The target is dethiobiotin synthetase from Cyanophyceae.

Target sequence: MNYDTARKVLIDQAITNLDNPDALLTRMQQGKPPVPGQITSILLALKVAFEALKEATTLDRELTYALYLLSLRTQQLFAIGRKNGIDWPPLFKEDLLRISAACESIFSGTWQNS

Starting antibody Fv, with VH and VL each numbered sequentially: VH: QVQLQQSGPRLVRPSQTLSLTCAISGDSVSSSSSAWSWIRQSPSRGLEWLGRTIYYQEWWDDYAVSVKSRITVNPDTSRNQFTLQLNSVTPEDTALYYCARSPIESLVINGYFDYWGQGTLVTVSS VL: QSALTQPASVSGSPGQSITISCTGTSSDVGGLDLVSWYQQHPDKAPKVLLYEATKRASGVSSRFSGSKSGNTASLTISGLQAEDQADYHCSSVGLDNSIVFGGGTKLTVL

Here is the predicted structure of the unmutated complex.
Amino acid sequence: MNYDTARKVLIDQAITNLDNPDALLTRMQQGKPPVPGQITSILLALKVAFEALKEATTLDRELTYALYLLSLRTQQLFAIGRKNGIDWPPLFKEDLLRISAACESIFSGTWQNS
Amino acid sequence: QVQLQQSGPRLVRPSQTLSLTCAISGDSVSSSSSAWSWIRQSPSRGLEWLGRTIYYQEWWDDYAVSVKSRITVNPDTSRNQFTLQLNSVTPEDTALYYCARSPIESLVINGYFDYWGQGTLVTVSS
Amino acid sequence: QSALTQPASVSGSPGQSITISCTGTSSDVGGLDLVSWYQQHPDKAPKVLLYEATKRASGVSSRFSGSKSGNTASLTISGLQAEDQADYHCSSVGLDNSIVFGGGTKLTVL
Repeated sequence: MNYDTARKVLIDQAITNLDNPDALLTRMQQGKPPVPGQITSILLALKVAFEALKEATTLDRELTYALYLLSLRTQQLFAIGRKNGIDWPPLFKEDLLRISAACESIFSGTWQNS
Repeated sequence: QVQLQQSGPRLVRPSQTLSLTCAISGDSVSSSSSAWSWIRQSPSRGLEWLGRTIYYQEWWDDYAVSVKSRITVNPDTSRNQFTLQLNSVTPEDTALYYCARSPIESLVINGYFDYWGQGTLVTVSS
Repeated sequence: QSALTQPASVSGSPGQSITISCTGTSSDVGGLDLVSWYQQHPDKAPKVLLYEATKRASGVSSRFSGSKSGNTASLTISGLQAEDQADYHCSSVGLDNSIVFGGGTKLTVL
């Protein structure tokens, strides 16, 4: 698995379009839970991206936007859904916190395990 | 205590479809906390995961790239079982086939198999 | 799909400790801690020993322990016993949620 594949996974999950109806952000906007295994794939892609980028001093804009959506917009959608009566899966908030920590790791260059 | 009991033919001719059944007791094929997989083992390739089915609000399937064009894993809730269908078999599909369960914690696939069927040796030859 | 790398065989005497390695990539073993280990005696199905790299399955002796560093996971068997003679397999979860197994290690108890 290489950086280009991981980058594409992250962008496809974060940035909504009609060709990916099961993207994480798209599903959360609709009040739907993640697809089984989707969180695992995102976390693995974040780890691959971290390993490829940890010595870098710049990040590309499209990936940076995807990381923002995965780390912050998912938290907002979780809170909005809860207020609107969506019954999110158990441990889903913990999964989103893991995604946020992994995104922070890419920004800082140091792996964050929380 | 979960038990997996396999059944199906032991000899399949090249180009035909290999079909195996795994009957489940002590759990439900439609449990949202379990994933149901087929795995095969041969001397040349060792253990090889083929695919799985998962019920979570609807059915989801994942297949190994090496067999994705030929494989189907079908759940049957009325009989509490799941089947493997592998189309267009060749002698390279000769192997010991297992069904197996993986627990699913939340929506994360943990990727370990805590219960296995007894195994079915399938030979593909003319 | 690539197999994880394990030594083909290892051996040890009763009472010793042995370690079996499992090397993958940053996309599987080196990614998340989703590594599992199986013991397989002749003519039997594999039996899970460890999951999530270090956690023992129910009923598994504390003589079995696991660790992971970088892209390599390890299974350690302490206090080696005759019944530990078996094949040992590792597995990990890949980026597409596929399962990748190691080639297996034959443990001989001398």

All structures and binding effects described here are computed predictions, not measurements.

Q: If we put VL L95I and VL N97L into the starting design, is it predicted to hold the target any differently?

A: Yes, it is predicted to hold on better, and it becomes the incumbent, the best design so far and the basis for further mutations. In CDR-L3, VL I95 keeps the backbone hydrogen bond to target S41 and the packing against L44 and A45, while exchanging M1 for V48. VL L97 gives up asparagine's hydrogen bonds to target G37 and S41 and lies against G37, T40 and S41. VH I109 also gains a backbone hydrogen bond to target T40. Better nonpolar fit may explain the gain, but neither mutation can be credited alone.

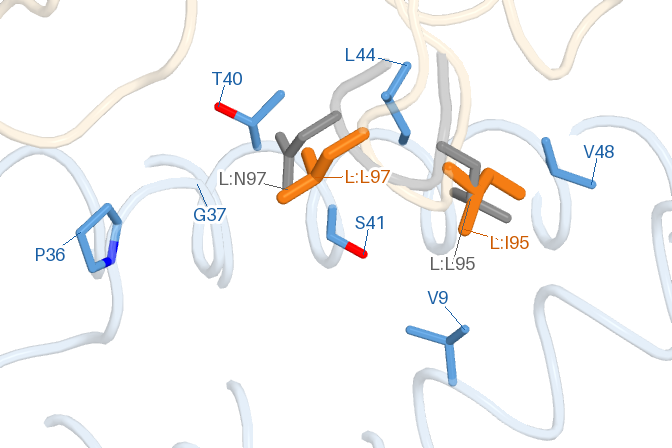
VL L95I and N97L, with old side chains gray, new ones orange, and target residues including G37, S41, L44 and V48 blue. Each close-up shows one of several predicted models, with close polar atoms joined by dashes; a bond that most other predictions lack is treated as absent in the text.

Q: Is the VH Y56R design expected to be a stronger or weaker binder than the incumbent?

A: Far weaker, by prediction. VH Y56 in CDR-H2 rests against target P33 and P36, and proline rings make good partners for an aromatic face. The arginine design cannot be placed reliably on the target, so loss of that packing is only a plausible explanation.

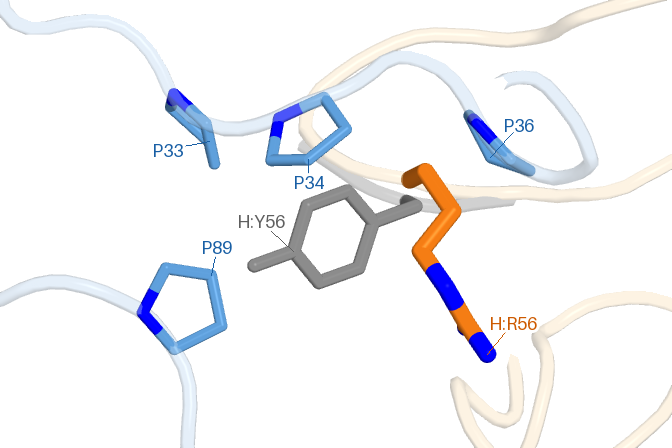
VH Y56R, overlaid on the earlier design's pose, with target P33, P34, P36 and P89.

Q: Where does the VL S27Q design stand relative to the incumbent in predicted binding?

A: Far behind. The serine in CDR-L1 only grazes target N2, L44 and V48, whereas glutamine contacts M1 and V48 and hydrogen-bonds to the M1 backbone. These added contacts do not explain the drop.

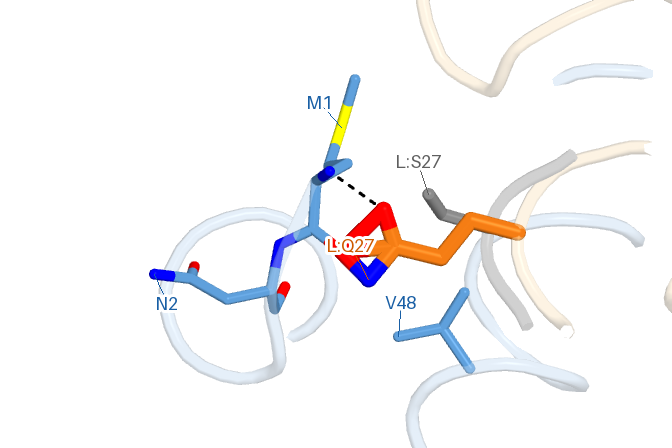
VL S27Q with target M1, N2 and V48.

Q: Is VL L97T an upgrade over the incumbent for binding?

A: No, it is a predicted downgrade. Threonine still meets target G37 and T40 but loses leucine's contact with S41, while VH Q57 picks up target P33. The shorter, more polar side chain probably covers this patch less well.

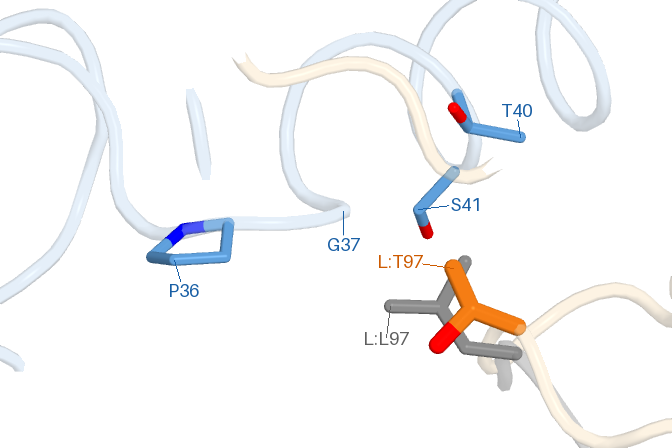
VL L97T with target P36, G37, T40 and S41.

Q: Relative to the incumbent, is the VL G94Q design a tighter or a looser binder?

A: Much tighter in the prediction, and it becomes the incumbent. Both glycine and glutamine merely brush target L44, and the contact changes lie in CDR-L1. VL D33 gains a salt bridge to target K47, and VL L34 settles against target L44. Meanwhile, VL G30 loses its backbone hydrogen bond to target K47, and VL L32 leaves target L43 and L44. Replacing a flexible glycine may therefore act indirectly, by reshaping the neighbouring loop.

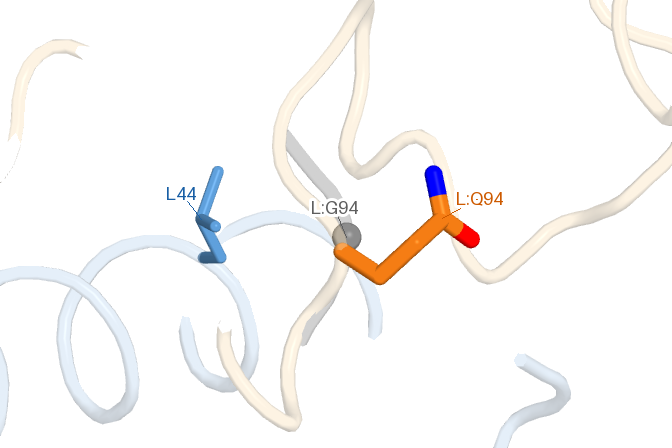
VL G94Q with target L44.

Q: If we swap in VH L107W and VH V108P, does the binder hold the target any differently?

A: Yes, it is predicted to lose much of its hold. VH L107 in CDR-H3 sits among target P34, P36 and P89, with a backbone-to-backbone hydrogen bond to G37. Tryptophan trades all this for contact with target I39, and VH S106 loses its hydrogen bond to the target P90 backbone. VH P108, like the valine, hardly reaches the target. Tryptophan's bulk or proline's rigidity could displace the loop, and this design cannot separate the two.

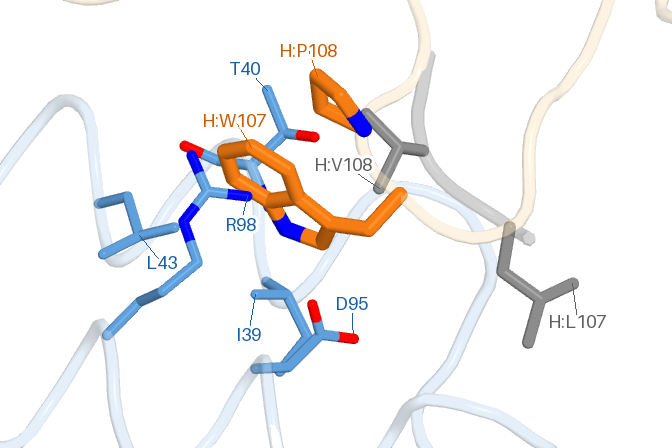
VH L107W and V108P, with the old binder overlaid on the new pose, near target I39, T40, L43 and D95.

Q: Is the VL G30A design a stronger or weaker binder than the incumbent?

A: Neither, as its predicted binding is about on par, and the incumbent stays. Glycine skims target L44, K47 and V48, while alanine rests against L44. An extra methyl group here seems to be tolerated without adding much.

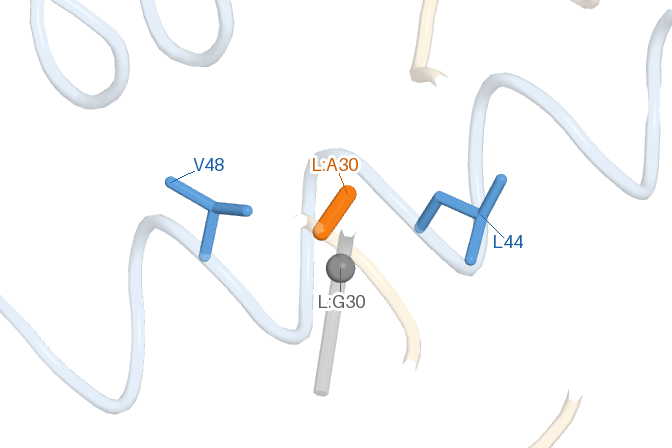
VL G30A with target L44 and V48.

Q: Where does the VL S27T design stand against the incumbent in predicted binding?

A: About level, so serine is kept. In the present incumbent, VL S27 touches target M1 and hydrogen-bonds to its backbone, whereas threonine contacts target N2 instead. Either small hydroxyl side chain seems acceptable beside the target's N-terminus, and that hydrogen bond appears dispensable.

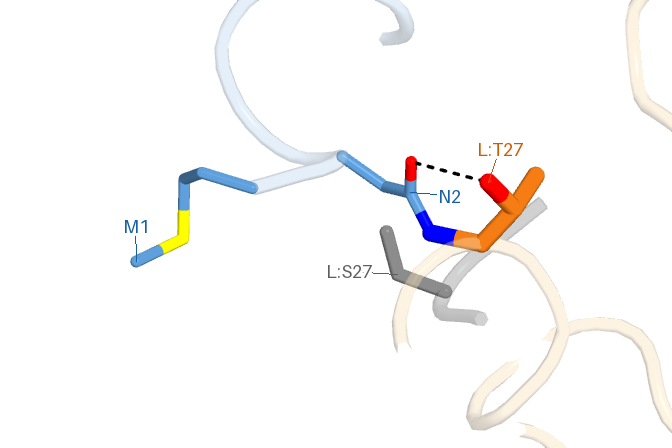
VL S27T with target M1 and N2.

Q: Is VH Y56N together with VL S27I an upgrade for binding?

A: No, the pair is a computed downgrade from the incumbent. VH N56 retains target P36 but loses P33, and VL I27 loses serine's hydrogen bond to target M1, keeping only a faint contact. Reduced proline packing would fit the earlier arginine result at VH 56, although either mutation could be responsible.

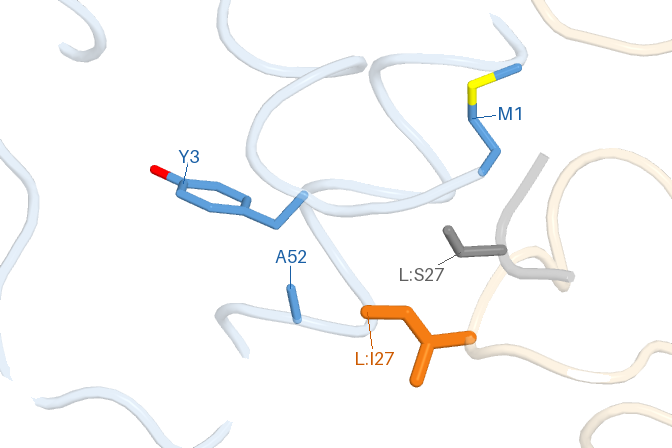
VL S27I, with the old binder overlaid on the new pose, near target M1, Y3 and A52.

Q: Relative to the incumbent, is the design with VH I54F and VH S106G a tighter or a looser binder?

A: Far looser, as modelled. VH F54 contacts target P36 just as isoleucine does, but VH G106 loses serine's hydrogen bond to the target P90 backbone and its packing against L91. VH Y56 also leaves target P33, and VH W60 and L107 leave target P36. New contacts, from VH L107 to target F92 and VH I109 to target P36, apparently do not compensate. Crowding by phenylalanine, added flexibility from glycine, or both may disturb the fit around the prolines.

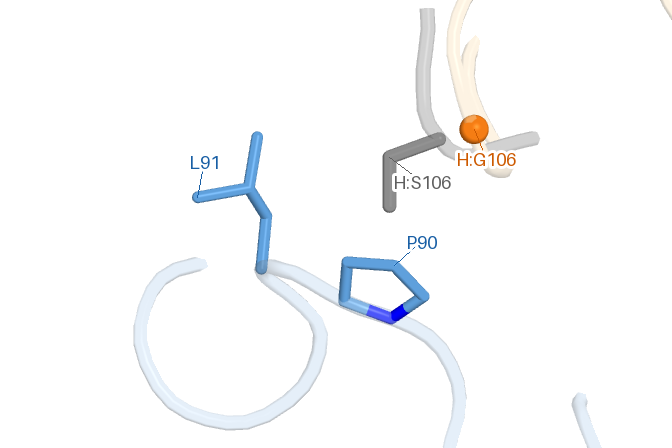
VH S106G with target P90 and L91.

Q: If we swap in VH V108R, does the binder hold the target any differently?

A: Yes, it is predicted to hold on better, and this design becomes the incumbent. Valine scarcely reaches target T40 and D95, whereas the longer arginine lies against L91 and forms a salt bridge with D95. These gains seem to outweigh any repulsion from the nearby positive charge of target R98.

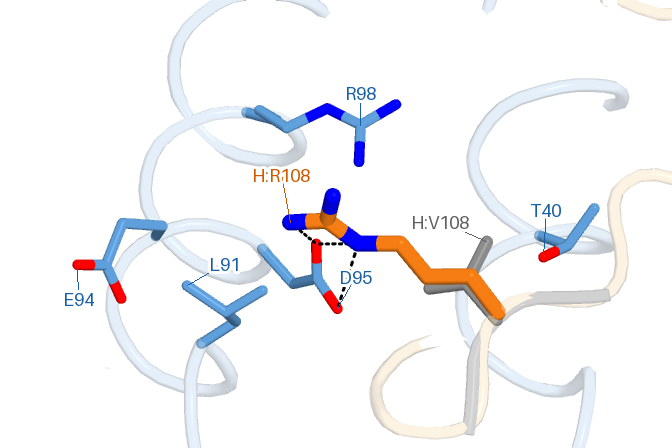
VH V108R with target T40, L91, E94, D95 and R98.

Q: Is the design with VH R108I and VL G30V a stronger or weaker binder than the incumbent?

A: Weaker, by prediction. VH I108 touches target I39 but gives up the D95 salt bridge and the L91 contact. VL V30 reaches target V48, where glycine now has no stable contact. Losing the charge pair is a likely cause, though the valine's effect is not isolated.

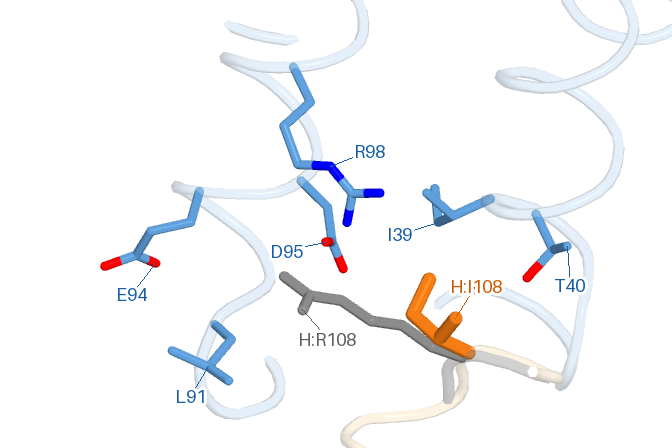
VH R108I with target I39, L91, D95 and R98.

Q: Where does the VH W60Y design stand relative to the incumbent in predicted binding?

A: Roughly level, and tryptophan stays. VH W60 spans target D22, R27, V35 and P36, while tyrosine keeps only V35 and P36. VH Y56 also loses touch with target P36. An aromatic ring over target V35 and P36 may be most of what this position needs.

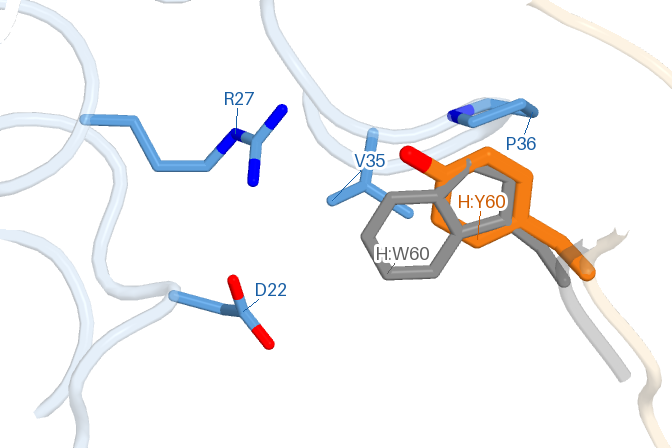
VH W60Y with target D22, R27, V35 and P36.

Q: Is VL V93T an upgrade over the incumbent for binding?

A: No, it is a predicted sideways move and is not carried forward. Valine presses against target L44, which the similarly shaped but more polar threonine only grazes, and VH I109 gains contact with target P36. The lost packing may be minor, or offset by that gain.

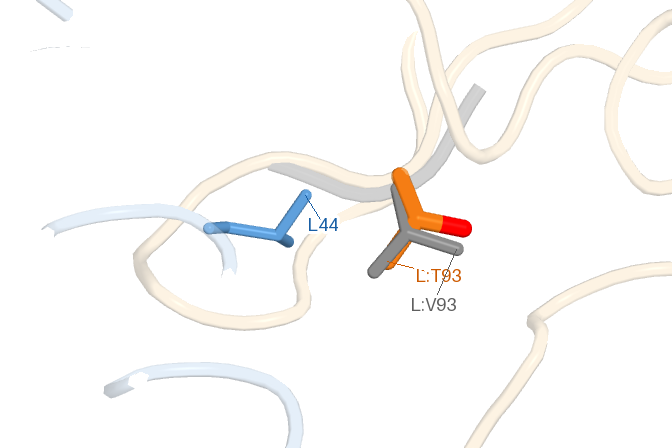
VL V93T with target L44.

Q: Relative to the incumbent, is the VL L97H design a tighter or a looser binder?

A: Much looser in the prediction. Histidine keeps target G37 and hydrogen-bonds to S41, but loses leucine's packing against T40 and S41. Elsewhere, VH Y56 leaves target P36 and VL I95 leaves target A6, while VH R108 gains a salt bridge to target E94 and VH I109 meets target P36. Together with the threonine result, this suggests that nonpolar coverage matters more here than a hydrogen bond.

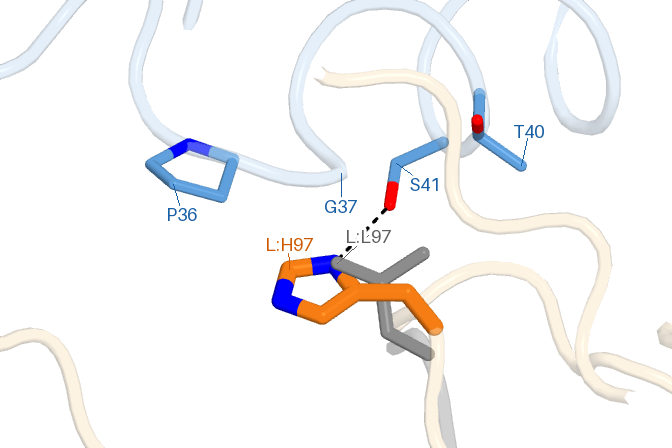
VL L97H with target P36, G37, T40 and S41.

The best design overall carries VL G94Q, VL L95I, VL N97L and VH V108R. It is predicted to bind far better than the start, and its interface is modelled with confidence.

Final sequence: VH: QVQLQQSGPRLVRPSQTLSLTCAISGDSVSSSSSAWSWIRQSPSRGLEWLGRTIYYQEWWDDYAVSVKSRITVNPDTSRNQFTLQLNSVTPEDTALYYCARSPIESLRINGYFDYWGQGTLVTVSS VL: QSALTQPASVSGSPGQSITISCTGTSSDVGGLDLVSWYQQHPDKAPKVLLYEATKRASGVSSRFSGSKSGNTASLTISGLQAEDQADYHCSSVQIDLSIVFGGGTKLTVL

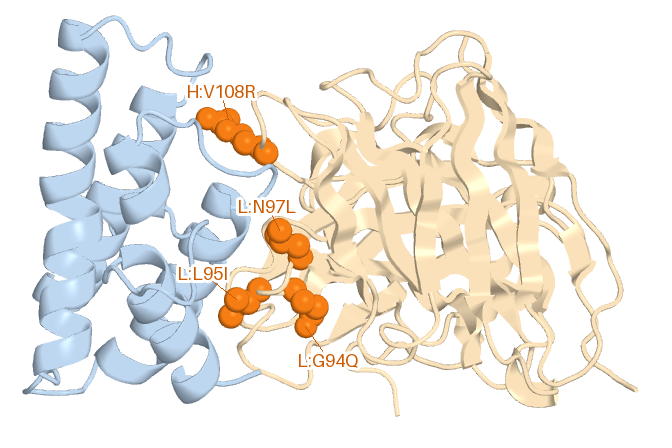
The final complex, with the target pale blue, the binder pale orange, and side chains that differ from the start as orange spheres.

The predictions favor aromatic and aliphatic side chains around the target's proline-rich loop, P33 to G37: tyrosine at VH 56, tryptophan or tyrosine at VH 60, and the retained VH I54 and L107, the latter bonded through its backbone to target G37. At VH 108, they favor a long, positively charged arginine that reaches target L91 and D95.

Along the target helix from T40 to V48, they favor leucine at VL 97, accompanied by isoleucine at VL 95. Glutamine is strongly preferred to glycine at VL 94, apparently for its effect on nearby loop contacts. Conservative changes at VL 27, 30 and 93 make little predicted difference.

The predictions argue against arginine at VH 56, glutamine at VL 27, and threonine or histidine at VL 97. They also disfavor the pairs that combine a larger aromatic at VH 54 or 107 with glycine or proline in CDR-H3. An added hydrogen bond alone is a poor guide to predicted affinity, especially when it comes at the cost of packing.